# Shaping a nanobody against UPF0235 protein DRJ31_04150

Let's begin with a leucine. It sits on a helix near the end of our target, UPF0235 protein DRJ31_04150 from a Candidatus Verstraetearchaeota archaeon, and forms a greasy patch with other leucines, bordered by lysines and a short loop. Every structure and binding effect we discuss is a prediction, and nothing has been measured.

The target sequence is: MGFVEDLGKAVRVKVCVKPQSGEDRFSLEGDELVYYTVEPLVKGRANASLVKALTKTLKVPREHVNIIYGVRDSVKVVEVRGVTVEEVKKRLLEALKKL

The starting nanobody is: QVQLQESGGGLVQPGGSLRLSCAASGSISSRNEMGWYRQTPGNQRELVATINFLDLTEYADSLKGRFTISRENAENTVYLQMNSLKPEDTAIYYCKYDGNVLRPGSPDYWGQGTQVTVSS

Numbering runs sequentially along each chain, with no antibody scheme. Our leucine is target Leu93, and the binder's Phe53 and Leu54 rest against it. Nearby, binder Leu56 lies along target Lys89 and Lys90. We compare each variant with the parent sequence, the best design up to that point.

## Leucine 102 to arginine

Changing the binder's leucine 102 to arginine is predicted to be very harmful. This CDR3 leucine leans on target Leu96, whereas the variant has no reliable placement on the target. A charge probably suits that oily surface poorly.

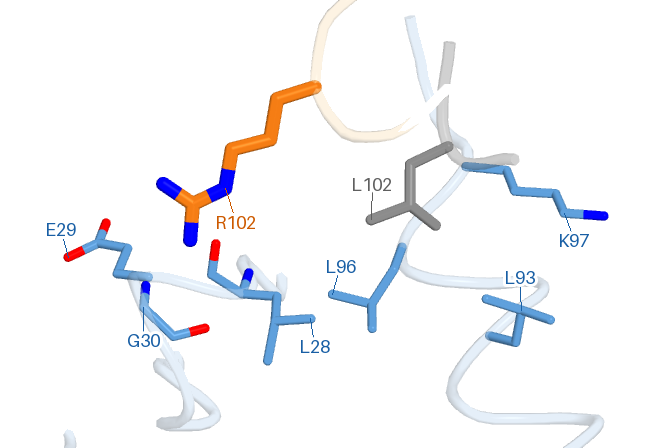
Leucine 102 to arginine, overlaid on the parent pose near target Leu28, Leu93 and Leu96, with the old side chain gray, the new one orange and the target blue. These views use one predicted model apiece and draw its polar contacts as dashes; the text follows the consensus of the predictions, so the two can differ.

## Leucine 102 to phenylalanine

With leucine 102 to phenylalanine, predicted binding is sharply reduced. The ring is hydrophobic, yet no convincing complex emerges. That suggests shape also matters beside target Leu96.

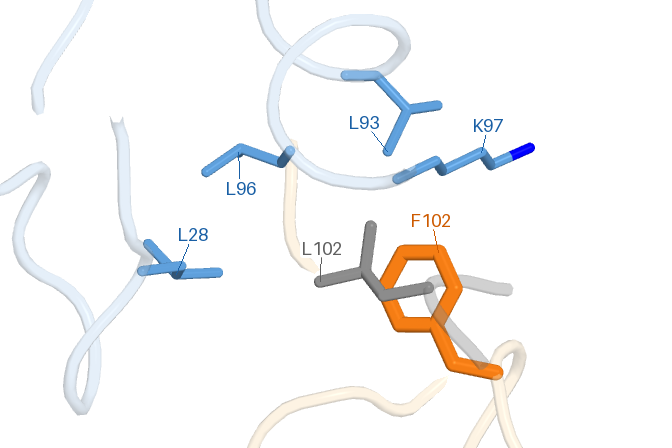
Leucine 102 to phenylalanine, with target Leu28, Leu93, Leu96 and Lys97.

## Asparagine 52 to arginine

In CDR2, asparagine 52 to arginine ranks far worse. The asparagine only grazes target Leu93, and with arginine the docking becomes uncertain. There may be little room for a long side chain here.

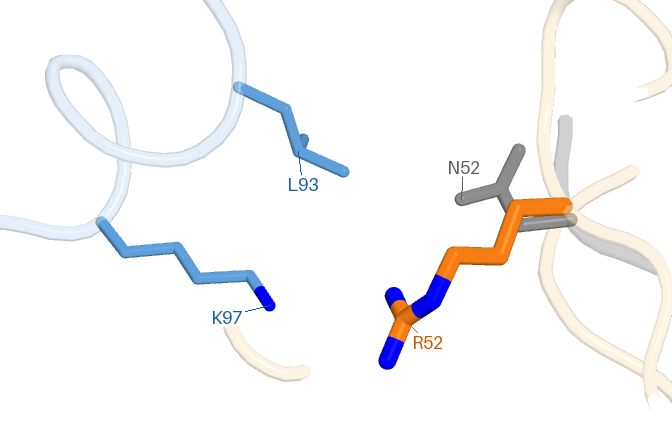
Asparagine 52 to arginine, overlaid on the parent pose near target Leu93 and Lys97.

## Arginine 31 to methionine and leucine 54 to methionine

Together, arginine 31 to methionine and leucine 54 to methionine are predicted to destabilize the complex greatly. In the parent, CDR1's Arg31 touches target Leu28 and hydrogen bonds to the backbone of target Leu28 and Gly30, while Leu54 meets target Leu93. The variant finds no dependable pose, and we cannot say which edit is responsible.

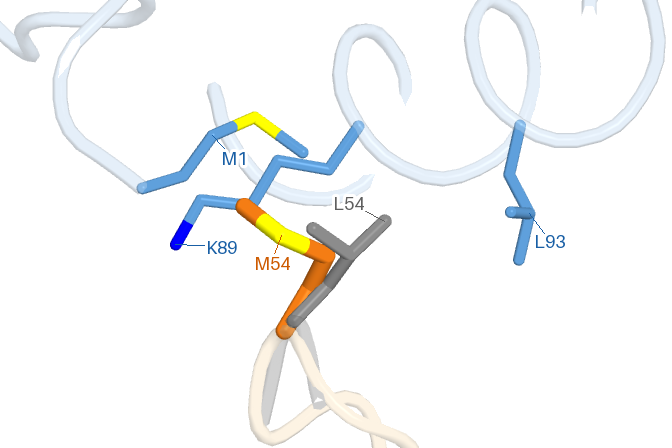
Leucine 54 to methionine, overlaid on the parent pose near target Met1, Lys89 and Leu93.

## Serine 29 to asparagine and arginine 31 to glycine

The pairing of serine 29 to asparagine and arginine 31 to glycine is computed to be favorable, and becomes the parent sequence. Binder position 29 makes no lasting contact either way. Gly31 gives up the arginine's hydrogen bonds and only brushes target Leu28.

But look next door. Binder Ser30 now nestles against target Gly30, hydrogen bonding to its backbone and to target Asp31. Perhaps CDR1 can settle closer, though neither edit can claim the credit alone.

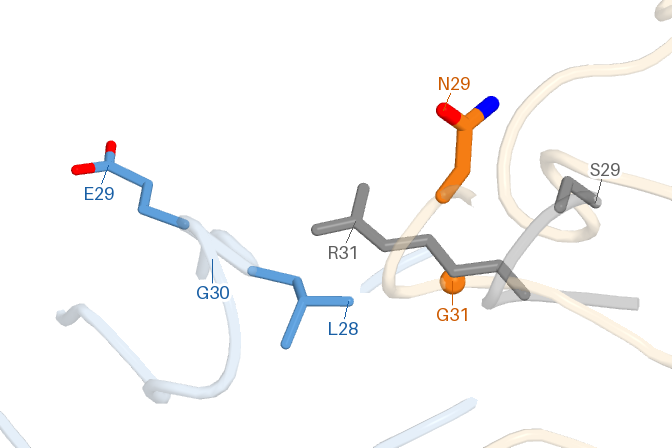
Serine 29 to asparagine and arginine 31 to glycine, beside target Leu28, Glu29 and Gly30.

## Phenylalanine 53 to leucine and leucine 102 to aspartate

Combining phenylalanine 53 to leucine with leucine 102 to aspartate ranks far worse. In our new parent, Phe53 spans target Met1, Leu28, Leu93 and Leu96, and Leu102 shares target Leu28 and Leu96. The variant cannot be placed with confidence. Losing the ring or putting an acid among leucines could each account for that.

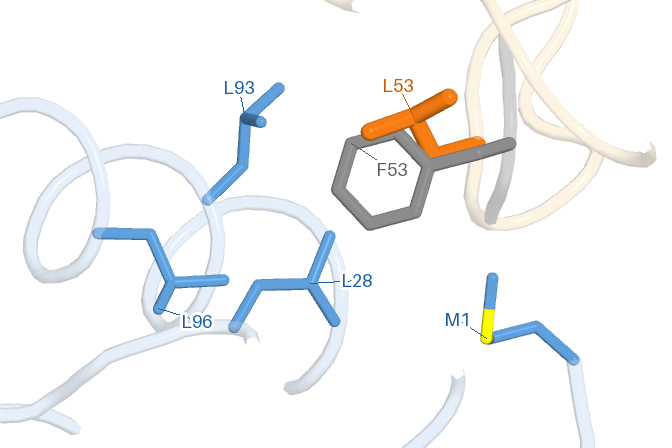
Phenylalanine 53 to leucine, overlaid on the parent pose near target Met1, Leu28, Leu93 and Leu96.

## Leucine 54 to tryptophan

Leucine 54 to tryptophan is computed to be highly unfavorable. The parent's leucine fits among target Met1, Phe3, Lys89 and Leu93, and its backbone hydrogen bonds to that lysine. Tryptophan yields no trustworthy pose, plausibly because its double ring is too bulky.

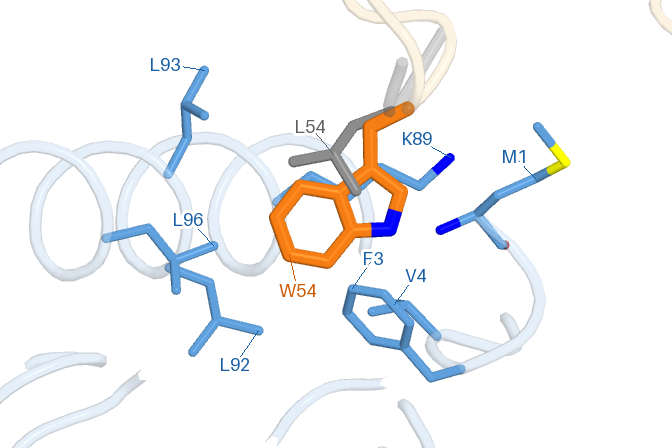
Leucine 54 to tryptophan, with target Met1, Phe3, Lys89 and Leu93.

## Serine 30 to arginine and leucine 102 to isoleucine

Predicted binding is reduced by serine 30 to arginine together with leucine 102 to isoleucine. Ile102 retains the contacts with target Leu28 and Leu96. Binder Arg30 touches target Gly30 and forms a salt bridge with target Asp31, but the serine's backbone bond to the target is gone. The contact changes point toward position 30, although this pair cannot settle it.

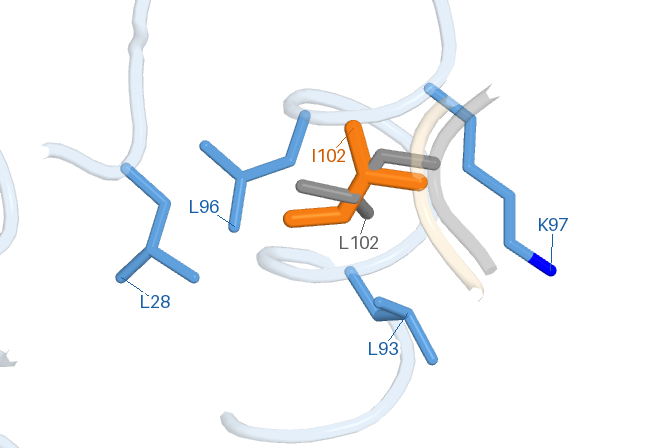
Leucine 102 to isoleucine, with target Leu28, Leu93, Leu96 and Lys97.

## Phenylalanine 53 to isoleucine

Phenylalanine 53 to isoleucine is predicted to destabilize the complex severely, and leaves its arrangement unresolved. A smaller, branched side chain probably cannot reach from target Met1 across the three leucines as the ring does.

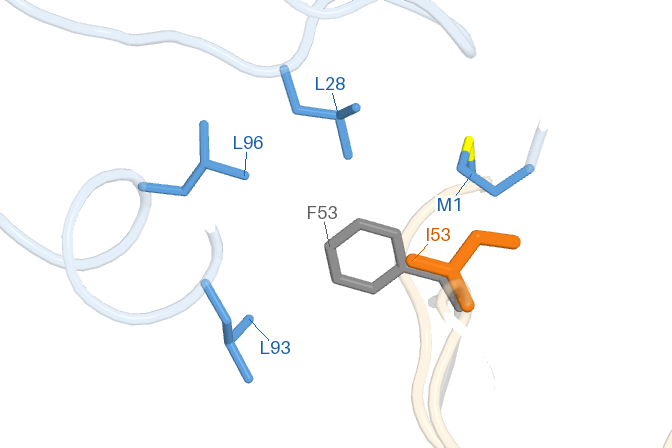
Phenylalanine 53 to isoleucine, overlaid on the parent pose near target Met1, Leu28, Leu93 and Leu96.

## Serine 30 to arginine

On its own, serine 30 to arginine ranks far worse. The salt bridge to target Asp31 appears again, but both the packing and the hydrogen bond with target Gly30 disappear. An exposed charge pair seems a poor trade for serine's close fit. The earlier pair lost less, so Ile102 may have softened the damage, but we have no view of it alone.

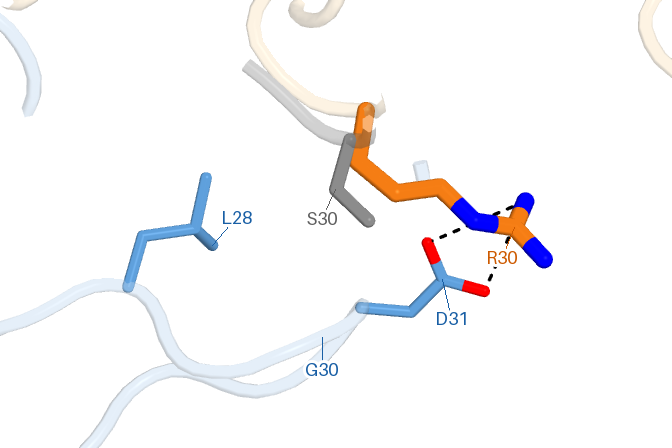
Serine 30 to arginine, with target Leu28, Gly30 and Asp31.

## Aspartate 55 to tyrosine

Back in CDR2, aspartate 55 to tyrosine is predicted to be harmful. The aspartate just reaches target Lys89, while tyrosine rests on target Met1, and binder Ser30 picks up target Leu28. These added contacts don't explain the decline, though losing a negative charge near the lysine might.

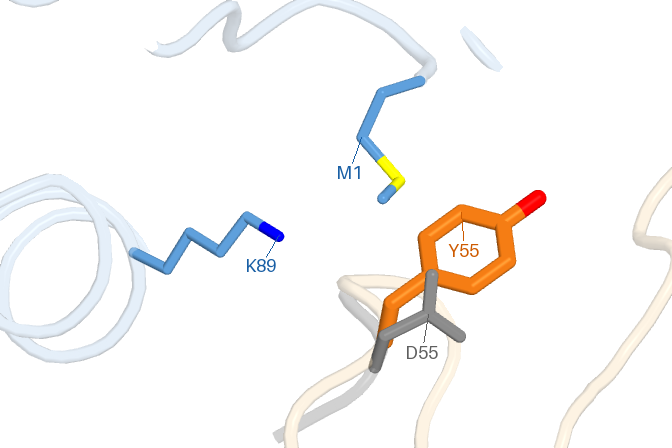
Aspartate 55 to tyrosine, with target Met1 and Lys89.

## Leucine 54 to phenylalanine

For leucine 54 to phenylalanine, predicted binding is reduced. The ring keeps all the leucine's partners and the backbone hydrogen bond, and adds target Leu92 and Leu96. So touching more need not mean fitting better. Taken with tryptophan's larger loss, this suggests a space that leucine already fills well.

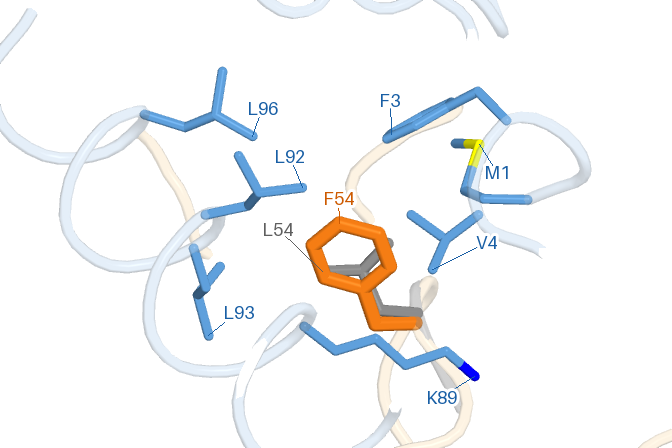
Leucine 54 to phenylalanine, with target Met1, Phe3, Lys89, Leu92, Leu93 and Leu96.

## Leucine 102 to phenylalanine, with the edited CDR1

On the present parent, leucine 102 to phenylalanine is again computed to be strongly unfavorable. Leucine bridges target Leu28 and Leu96, while the ring gives no credible pose. The CDR1 edits apparently have not made room for it.

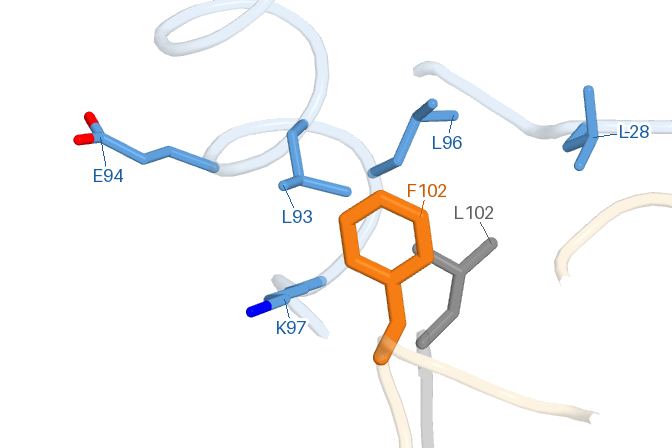
Leucine 102 to phenylalanine, overlaid on the parent pose near target Leu28, Leu93 and Leu96.

## Asparagine 52 to methionine

Asparagine 52 to methionine is predicted to be very harmful. A glancing contact with target Leu93 gives way to an uncertain complex. Since both arginine and uncharged methionine fare badly, the asparagine may matter for its compactness or for shaping CDR2.

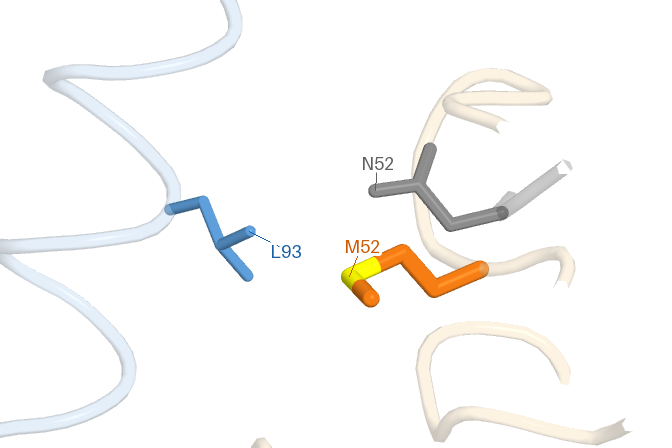
Asparagine 52 to methionine, beside target Leu93.

## Phenylalanine 53 to leucine

Taken alone, phenylalanine 53 to leucine ranks far worse, again without a settled pose. This edit is therefore enough to produce the loss we saw when it came with Asp102. As with isoleucine, a smaller hydrophobic group seems unable to cover the target's leucine patch.

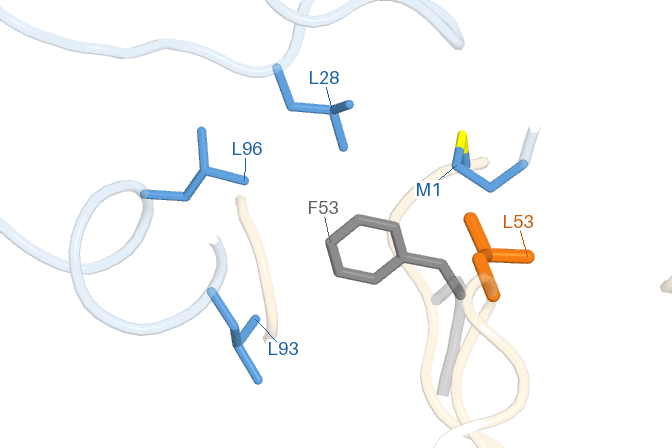
Phenylalanine 53 to leucine, overlaid on the parent pose near target Met1, Leu28, Leu93 and Leu96.

## Aspartate 108 to alanine

In CDR3, aspartate 108 to alanine is predicted to be helpful, and we carry it forward. Neither residue holds a contact with the target, so the interface offers no direct explanation. Removing the charge might alter how the loop sits.

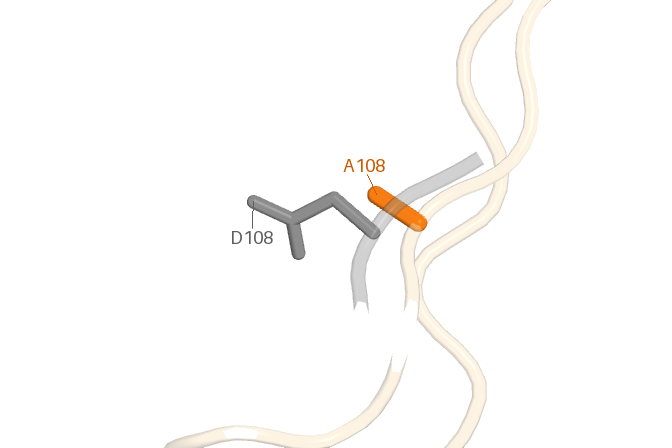
Aspartate 108 to alanine, with no target residue close enough to draw.

## Isoleucine 28 to threonine

Predicted binding is improved by the binder's isoleucine 28 to threonine, and this edit stays too. This CDR1 position makes no persistent target contact before or after. Binder Phe53 gains packing with target Leu96, but it also had that contact in an earlier parent, so the cause remains unclear.

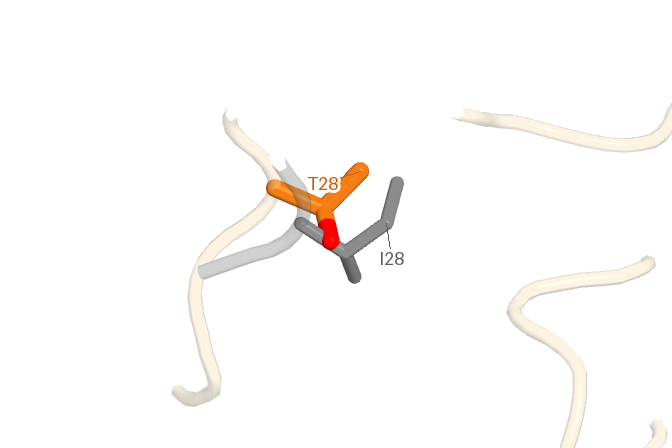
Isoleucine 28 to threonine, with no target residue close enough to draw.

## The resulting design

The best design overall is: QVQLQESGGGLVQPGGSLRLSCAASGSTNSGNEMGWYRQTPGNQRELVATINFLDLTEYADSLKGRFTISRENAENTVYLQMNSLKPEDTAIYYCKYDGNVLRPGSPAYWGQGTQVTVSS

It carries Thr28, Asn29, Gly31 and Ala108, and ranks far better than the start, with moderate confidence in the predicted interface.

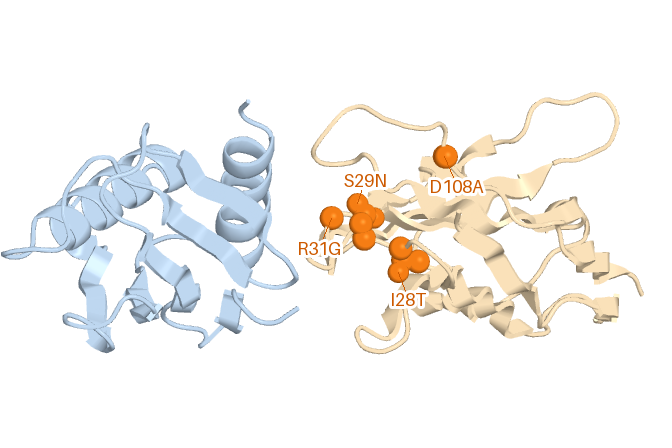
The final complex, with the target pale blue, the binder pale orange and the changed side chains as orange spheres.

## What this target wants

The predictions favor a closely fitted hydrophobic center. That means an aromatic ring at binder position 53, across target Met1, Leu28, Leu93 and Leu96. It also means leucine at 54, against target Phe3, Lys89 and Leu93, and leucine at 102, against target Leu28 and Leu96.

At the rim, they favor a small hydrogen-bonding serine at binder position 30, facing target Gly30 and Asp31. Binder Leu56 lies along target Lys89 and Lys90, and binder Arg103 bonds to the backbone of target Leu96 and touches target Leu99, though neither is tested by an edit.

They argue against shrinking the binder's Phe53, putting rings at 54, 55 or 102, lengthening 52, or placing arginine at 30 or 102. The predicted gains come from CDR1 and CDR3 edits that leave the hydrophobic center in place, at positions that end up making little or no contact with the target.